Substitutions in a nanobody modelled against a Povalibacter surface antigen

A loop phenylalanine marks one side of the site studied here on a surface antigen from Povalibacter. Around and beyond it, helices and strands present a largely hydrophobic surface with scattered polar groups. The binder is a nanobody, with residues numbered sequentially along the chain rather than by an antibody scheme. All structures and outcomes come from computational prediction, with no assay behind them.

Target sequence: MNTRVLLSALAMSTVLLSSGASAAGLGFLKNSPLYYFTQADMKLMNEAARAVLDAPEPHGQREWKNPKTGYSGKVESLGNFRSADGETCRKLKLWNQAKGIESESVFPVCKTEKGDWQLASGKELTKV

Starting nanobody: EVQLVESGGGLVQAGGSLRLSCVASGITFGLLNIAWYRQPPGNERDWVATIFIDRTGYADSVKGRFTVSRDNAKNTLYLQMNSLEPEDTATYYCWDYFNGIWGQGTLVTVSS

Each round alters the reference, meaning the best design so far, and is compared with it. All substitutions are in the binder, mainly in its binding loops CDR1, CDR2 and CDR3.

Round 1 tests p.Phe29Tyr + p.Phe52Pro. In CDR1, binder Phe29 lies against target Asn46, Ala49, Leu53 and Phe107, while Phe52 in CDR2 meets target Phe28, Leu29 and Leu34. Predicted affinity is lower, and no reliable binding arrangement emerges. Proline removes a ring from a hydrophobic patch, but the added hydroxyl at position 29 could also contribute.

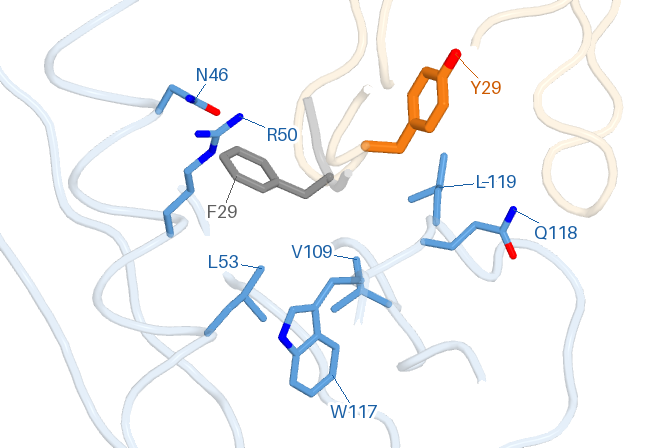
The p.Phe29Tyr site, with the old side chain in gray, the new one in orange and target residues, including Asn46, Leu53 and Trp117, in blue. Only one of the repeated predictions is pictured each time, with dashes for its possible hydrogen bonds; the description keeps to bonds found in a majority of the models.

Round 2 introduces p.Leu32Phe at a CDR1 residue resting on target Phe107. Predicted affinity is essentially unchanged, so the reference stays. The ring contacts target Leu119 instead, and binder Tyr37 gains a hydrogen bond to the target Ala24 backbone. One hydrophobic contact apparently replaces another.

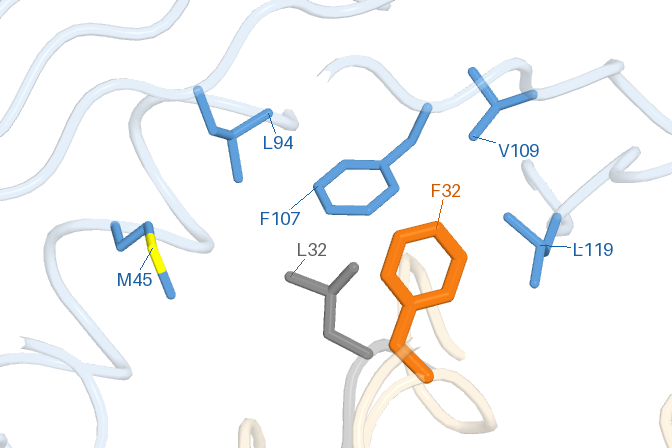
The p.Leu32Phe site with target Phe107 and Leu119.

Round 3 combines p.Leu31Phe + p.Phe52Asp. Binder Leu31 has no consistent partner, whereas Phe52 covers target Phe28, Leu29 and Leu34. The pair underperforms in silico and cannot be placed with confidence. A carboxylate probably suits that nonpolar patch poorly, although its effect is not isolated.

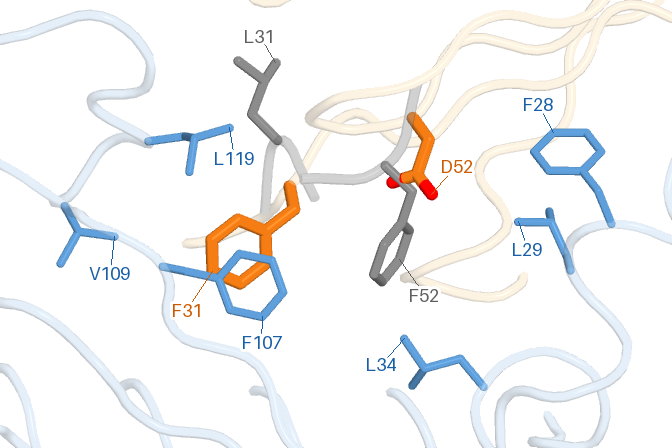
The p.Leu31Phe + p.Phe52Asp sites with target Phe28, Leu29, Leu34 and Phe107.

In round 4, p.Phe52Gly alone removes the side chain facing those same target residues. This is expected to reduce affinity, and the modelled placement is again uncertain. The ring appears to be an anchor, though glycine may also loosen the loop.

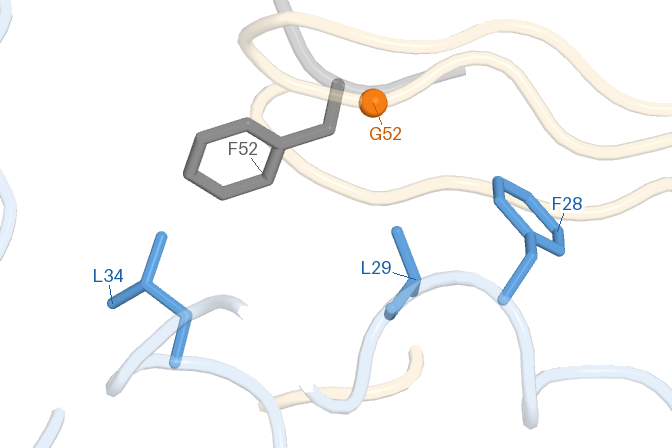
The p.Phe52Gly site with target Phe28, Leu29 and Leu34.

Round 5 applies p.Phe52Tyr + p.Arg55Gln to CDR2 residues that both touch target Phe28, with Phe52 also reaching target Leu29 and Leu34. Predicted affinity increases, and the pair enters the reference. Tyr52 retains the leucine contacts, and Gln55 lies against target Phe28. Keeping the ring while adding a hydroxyl may help, as may removing a charge beside hydrophobic surface; the effects cannot be separated.

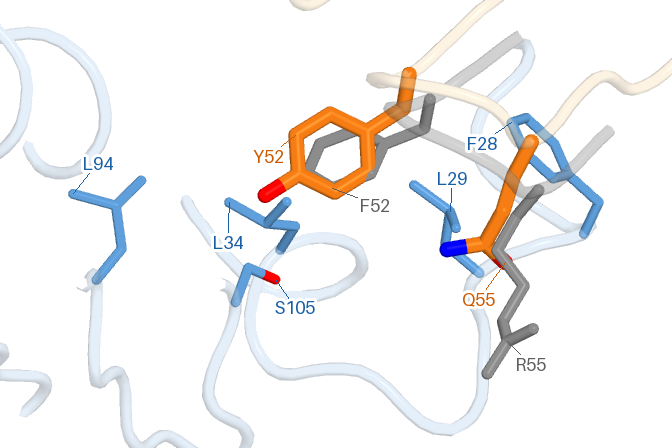
The p.Phe52Tyr + p.Arg55Gln sites with target Phe28, Leu29, Leu34 and Ser105.

Round 6 makes p.Asn33Ile in CDR1, where the asparagine only grazes target Leu26 and Met42. The variant scores above the reference and replaces it. Ile33 settles against target Leu34 and Met42, suggesting that a branched hydrocarbon fills this nonpolar space better than an amide does.

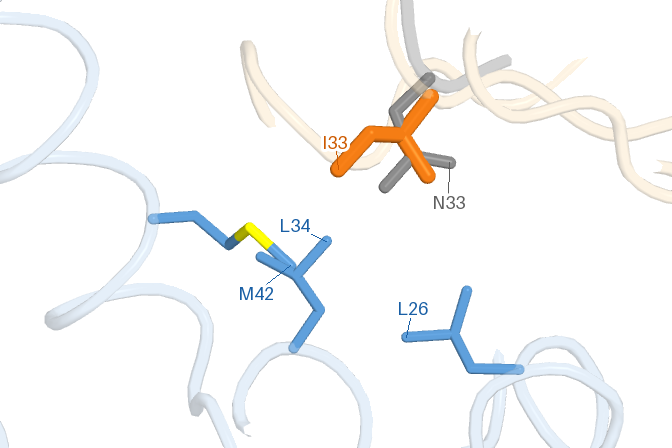
The p.Asn33Ile site with target Leu26, Leu34 and Met42.

Round 7 examines p.Tyr52Lys. In the current reference, the tyrosine contacts target Phe28, Leu29 and Leu34 and hydrogen bonds to target Ser105. Predicted affinity is much lower, with no dependable model of the complex. A flexible, charged chain seems unable to replace the broad face of the ring.

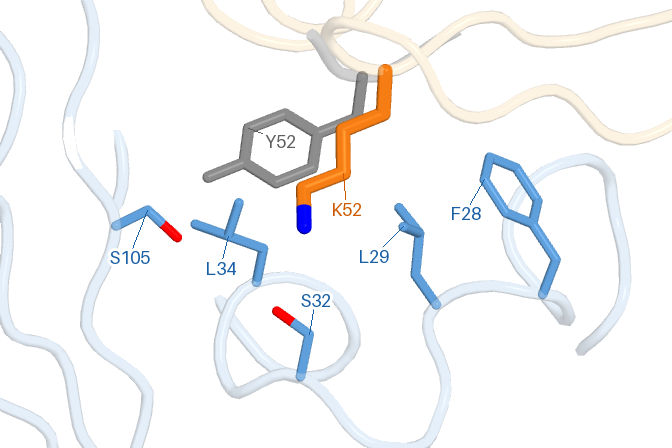
The p.Tyr52Lys site with target Phe28, Leu29, Leu34 and Ser105.

Round 8 pairs p.Thr50Gln + p.Gly57Tyr in CDR2. Binder Thr50 hydrogen bonds to the target Gly25 backbone and touches target Phe28, which Gly57 only brushes. The design scores far below the reference and yields no trustworthy placement. Both replacements are larger, so crowding near target Phe28 is plausible, as is loss of the threonine's bond.

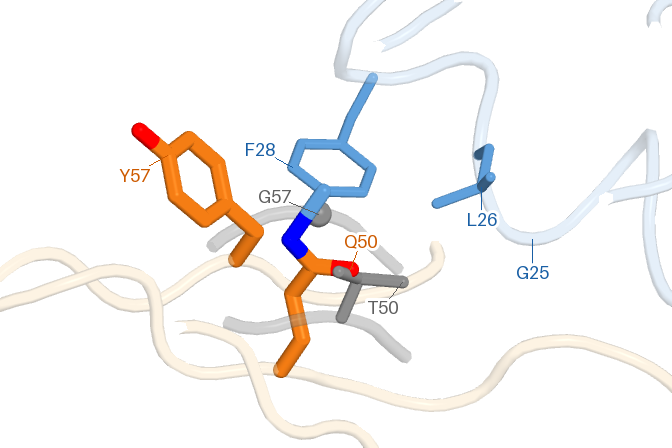
The p.Thr50Gln + p.Gly57Tyr sites with target Gly25, Leu26 and Phe28.

Round 9 tests p.Phe29Leu + p.Asp54Glu. Binder Phe29 now sits among target Ala49, Leu53, Leu92 and Val109, while Asp54 in CDR2 has no regular contact. Predicted affinity is much higher, and both substitutions are carried forward. Binder Leu29 meets target Val109 and Gln118 and forms a backbone-to-backbone hydrogen bond with target Trp117; Glu54 just reaches target Ser121. The smaller side chain may let CDR1 approach the target strand, but neither substitution is tested alone.

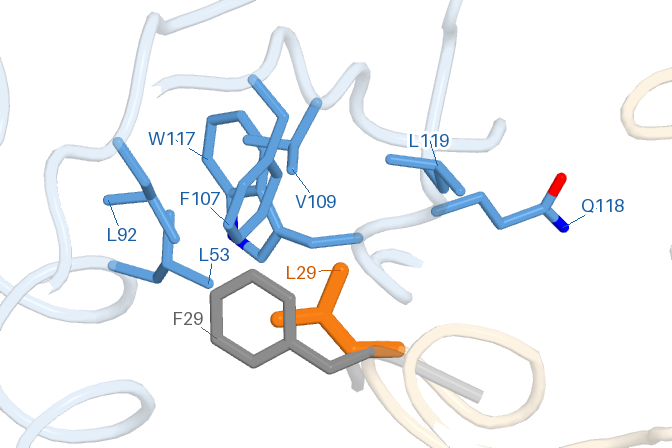
The p.Phe29Leu site with target Val109, Trp117 and Gln118.

In round 10, p.Leu32Trp enlarges the binder residue lying on target Phe107. Predicted affinity decreases sharply. The indole ends up against target Asn46, and despite some new packing elsewhere, the hydrogen bonds from binder Phe98 and Asn99 to that asparagine disappear, as does the one from Tyr52 to target Ser105. Since phenylalanine was tolerated earlier, tryptophan may exceed the space available.

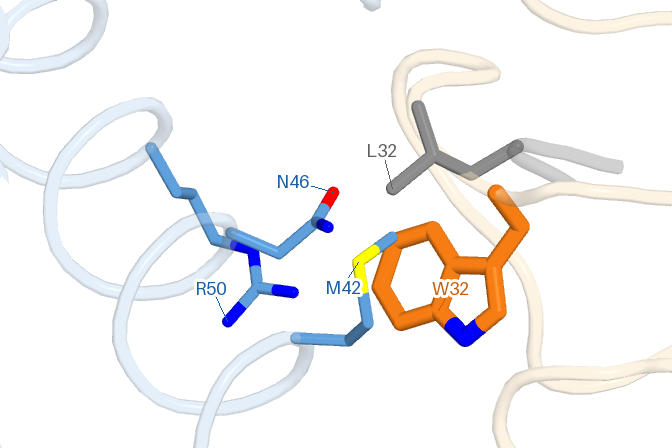
The p.Leu32Trp site with target Met42, Asn46 and Arg50, with the old binder laid onto the new pose.

Round 11 combines p.Leu29Gln + p.Tyr97Trp. Binder Leu29 engages target Val109, Trp117 and Gln118, and Tyr97 in CDR3 rests on target Gly25 and Leu26. The combination underperforms in silico by a wide margin. Gln29 turns to target Arg50 and hydrogen bonds with Asn46, while Trp97 keeps the tyrosine's partners and adds a backbone hydrogen bond to target Gln39. Binder Gln55 loses target Phe28. The new polar contacts may not repay the lost packing, though either substitution could be responsible.

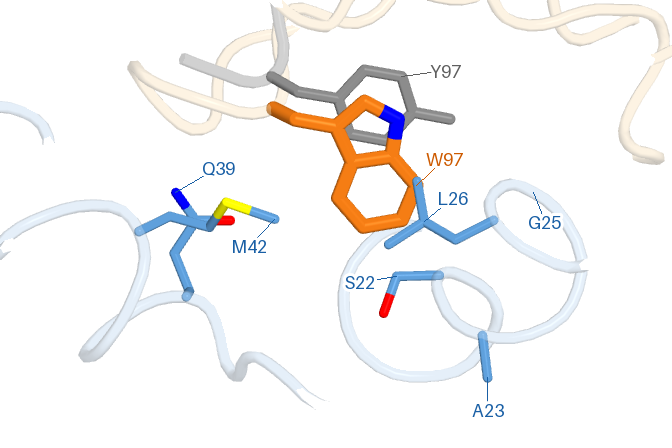
The p.Tyr97Trp site with target Gly25, Leu26 and Gln39.

Round 12 applies p.Ile33Gly + p.Tyr52Phe. Binder Ile33 contacts target Leu34 and Met42, and Tyr52 contacts target Leu29, Leu34 and Ser105. The pair is expected to reduce affinity greatly. Gly33 has no lasting contact, Phe52 moves toward target Leu26 and Met42, and the nanobody shifts, taking binder Leu29 off its partners. The ring may be sliding into space vacated by isoleucine, no longer held by its hydroxyl.

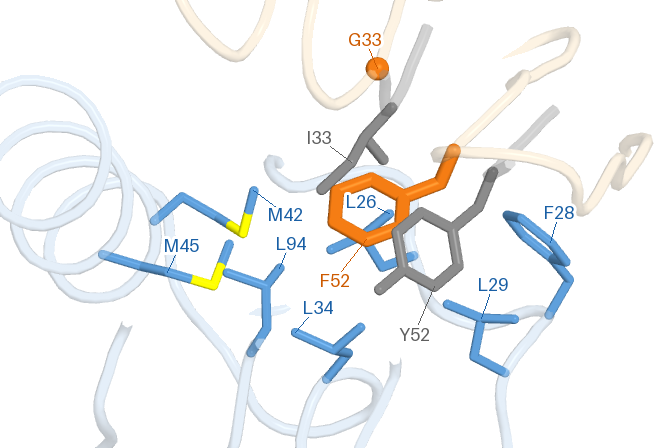
The p.Ile33Gly + p.Tyr52Phe sites with target Leu26, Leu34 and Met42.

Round 13 introduces p.Leu29Phe + p.Phe98Asp. Binder Leu29 adjoins target Val109, Trp117 and Gln118; Phe98 in CDR3 lies along target Met45, Asn46 and Ala49, its backbone hydrogen bonded to the asparagine. The design scores about level with the reference, which is retained. Binder Phe29 spreads across the target helix from Asn46 to Leu53 and reaches Leu92, Phe107 and Trp117. Asp98 touches target Met42 and hydrogen bonds to Asn46. The restored ring may cover surface that Phe98 gives up.

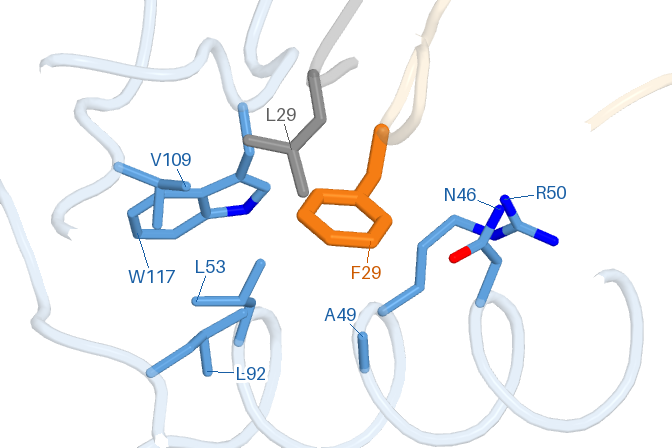
The p.Leu29Phe site with target Asn46, Ala49, Leu53 and Trp117.

Round 14 tests p.Ile27Tyr + p.Thr56Trp at the interface rim, where binder Ile27 skims target Asp116 and Trp117, and Thr56 skims target Phe28. Predicted affinity is lower. Both new rings remain marginal, and binder Leu29 trades target Gln118 for Leu53. These small contact changes do not clearly explain the result.

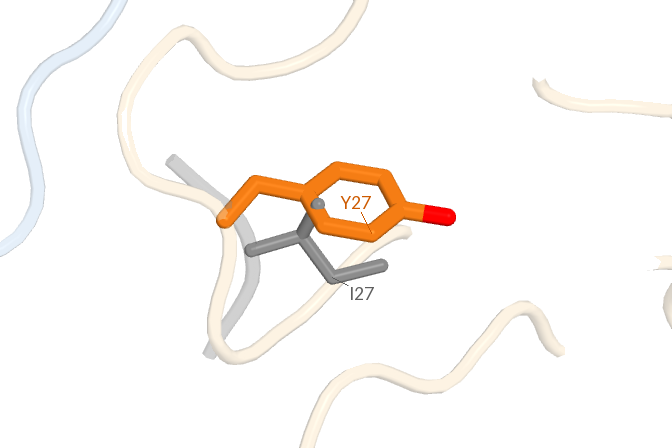
The p.Ile27Tyr site, with no target residue close enough to be drawn.

Round 15 makes p.Tyr52Leu + p.Gln55Leu, replacing the binder's contacts with target Leu29, Leu34 and Ser105, and with target Phe28, respectively. Predicted affinity decreases steeply, and no convincing complex forms in the model. Hydrophobicity alone seems insufficient at position 52, although Leu55 may share the cost.

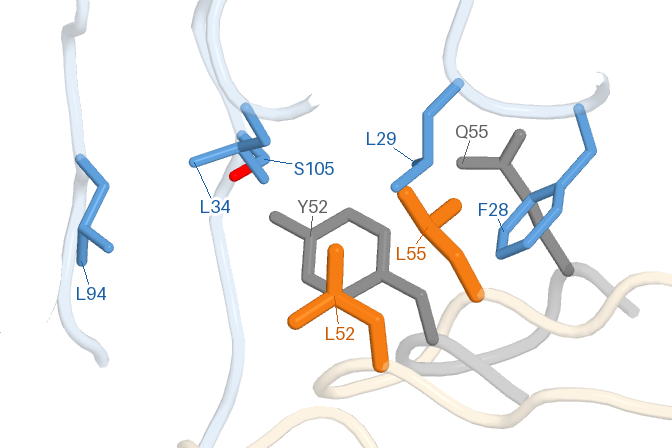
The p.Tyr52Leu + p.Gln55Leu sites with target Phe28, Leu29, Leu34 and Ser105.

Round 16 pairs p.Ile27Leu + p.Phe98His. Binder Ile27 is at the fringe of target Asp116 and Trp117, and Phe98 lines target Met45, Asn46 and Ala49. The variant scores well below the reference, a large drop. Leu27 makes no persistent contact, while His98 moves to target Phe37 and Met42 and hydrogen bonds to the target Leu34 and Phe37 backbones. The nanobody repositions, separating binder Leu29 from target Trp117 and Leu32 from target Phe107. This disruption of CDR1 may account for the loss, whichever substitution drives it.

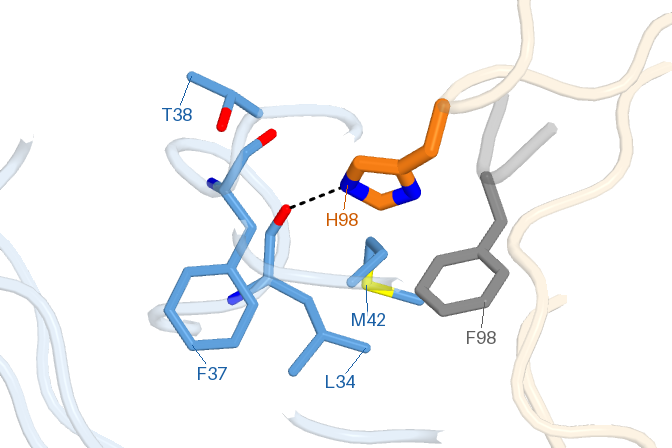
The p.Phe98His site with target Leu34, Phe37 and Met42, with the old binder laid onto the new pose.

In round 17, p.Ile53Arg replaces a CDR2 residue lying against target Phe107. Predicted affinity holds roughly steady, and the substitution is not adopted. Arg53 keeps that contact, presumably through its hydrocarbon stem, and hydrogen bonds to target Ser105 while binder Tyr52 stops doing so. The exchange appears to bring no net gain.

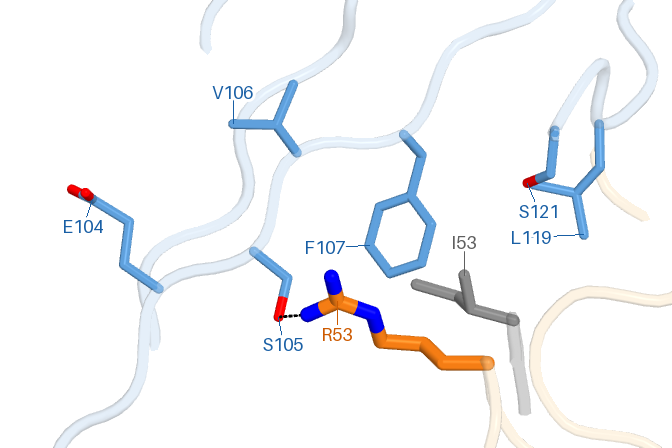
The p.Ile53Arg site with target Ser105 and Phe107.

Round 18 examines p.Thr56Ala at a binder residue only loosely associated with target Phe28. The variant performs comparably in silico, leaving the reference in place. Alanine is equally peripheral, suggesting that the threonine side chain contributes little.

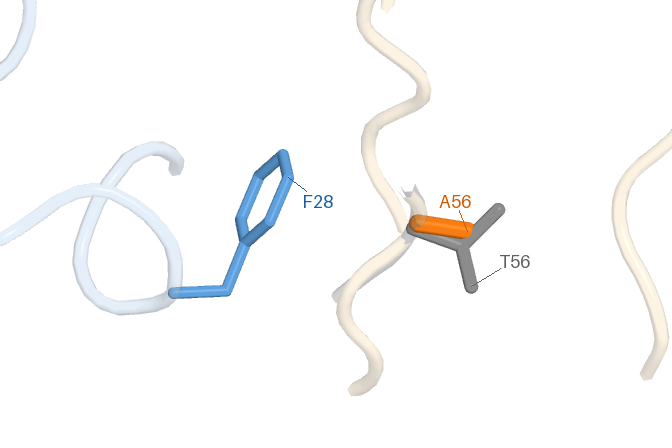
The p.Thr56Ala site with target Phe28.

Round 19 combines p.Leu29Phe + p.Leu32Ile. Binder Leu29 meets target Val109, Trp117 and Gln118, and Leu32 meets target Phe107. Predicted affinity is lower. Binder Phe29 contacts target Ala49, Leu53, Val109 and Trp117, with a backbone hydrogen bond to Arg50, but Ile32 disengages. The nanobody shifts, and Tyr52 loses target Leu29 and Ser105. Branching closer to the backbone may fit poorly at position 32, though the ring at 29 could also move the loop.

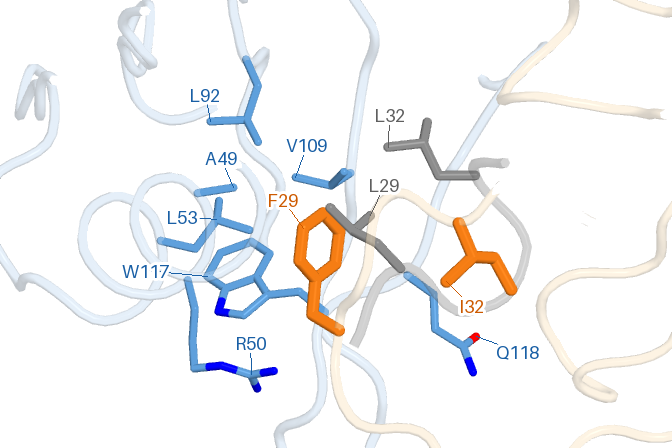
The p.Leu29Phe + p.Leu32Ile sites with target Ala49, Arg50, Leu53 and Trp117.

The best design is the reference established in round 9, carrying p.Phe29Leu + p.Asn33Ile + p.Phe52Tyr + p.Asp54Glu + p.Arg55Gln. Its interface is modelled with confidence, and its predicted affinity is much higher than that of the starting nanobody.

Best design: EVQLVESGGGLVQAGGSLRLSCVASGITLGLLIIAWYRQPPGNERDWVATIYIEQTGYADSVKGRFTVSRDNAKNTLYLQMNSLEPEDTATYYCWDYFNGIWGQGTLVTVSS

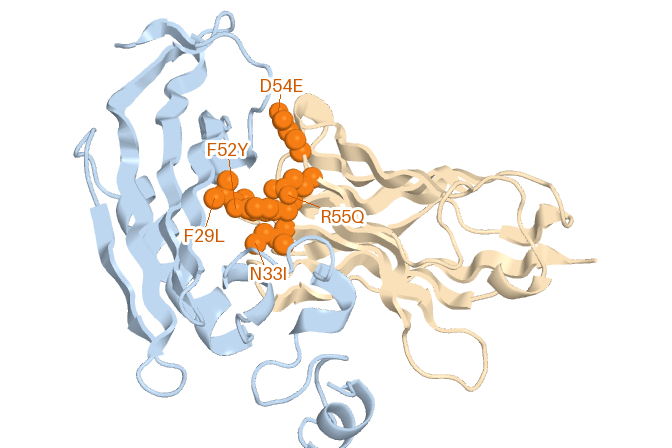
The whole final complex, with the target in pale blue, the binder in pale orange and side chains that differ from the start as orange spheres.

Against this target, the predictions favor an aromatic residue at binder position 52, with tyrosine covering target Leu29 and Leu34 and reaching Ser105. Every design with a non-aromatic residue there lacks a reliable placement. They also favor isoleucine at 33, against target Leu34 and Met42, and moderately sized hydrophobic residues elsewhere in CDR1: leucine at 29, beside target Val109 and backbone bonded to Trp117, and leucine at 32, on target Phe107.

Supporting contacts come from binder Thr50 and Gln55 around target Phe28, Tyr97 on target Gly25 and Leu26, and Phe98 and Asn99 at target Asn46. Position 53 tolerates arginine, and 56 tolerates alanine. The predictions argue against tryptophan at 32 and, on the weaker evidence of paired substitutions, against glutamine at 29, glycine at 33, enlarging positions 50 and 57 together, and adding rings at the rim. Extra hydrogen bonds are not favored when they come at the expense of the hydrophobic packing.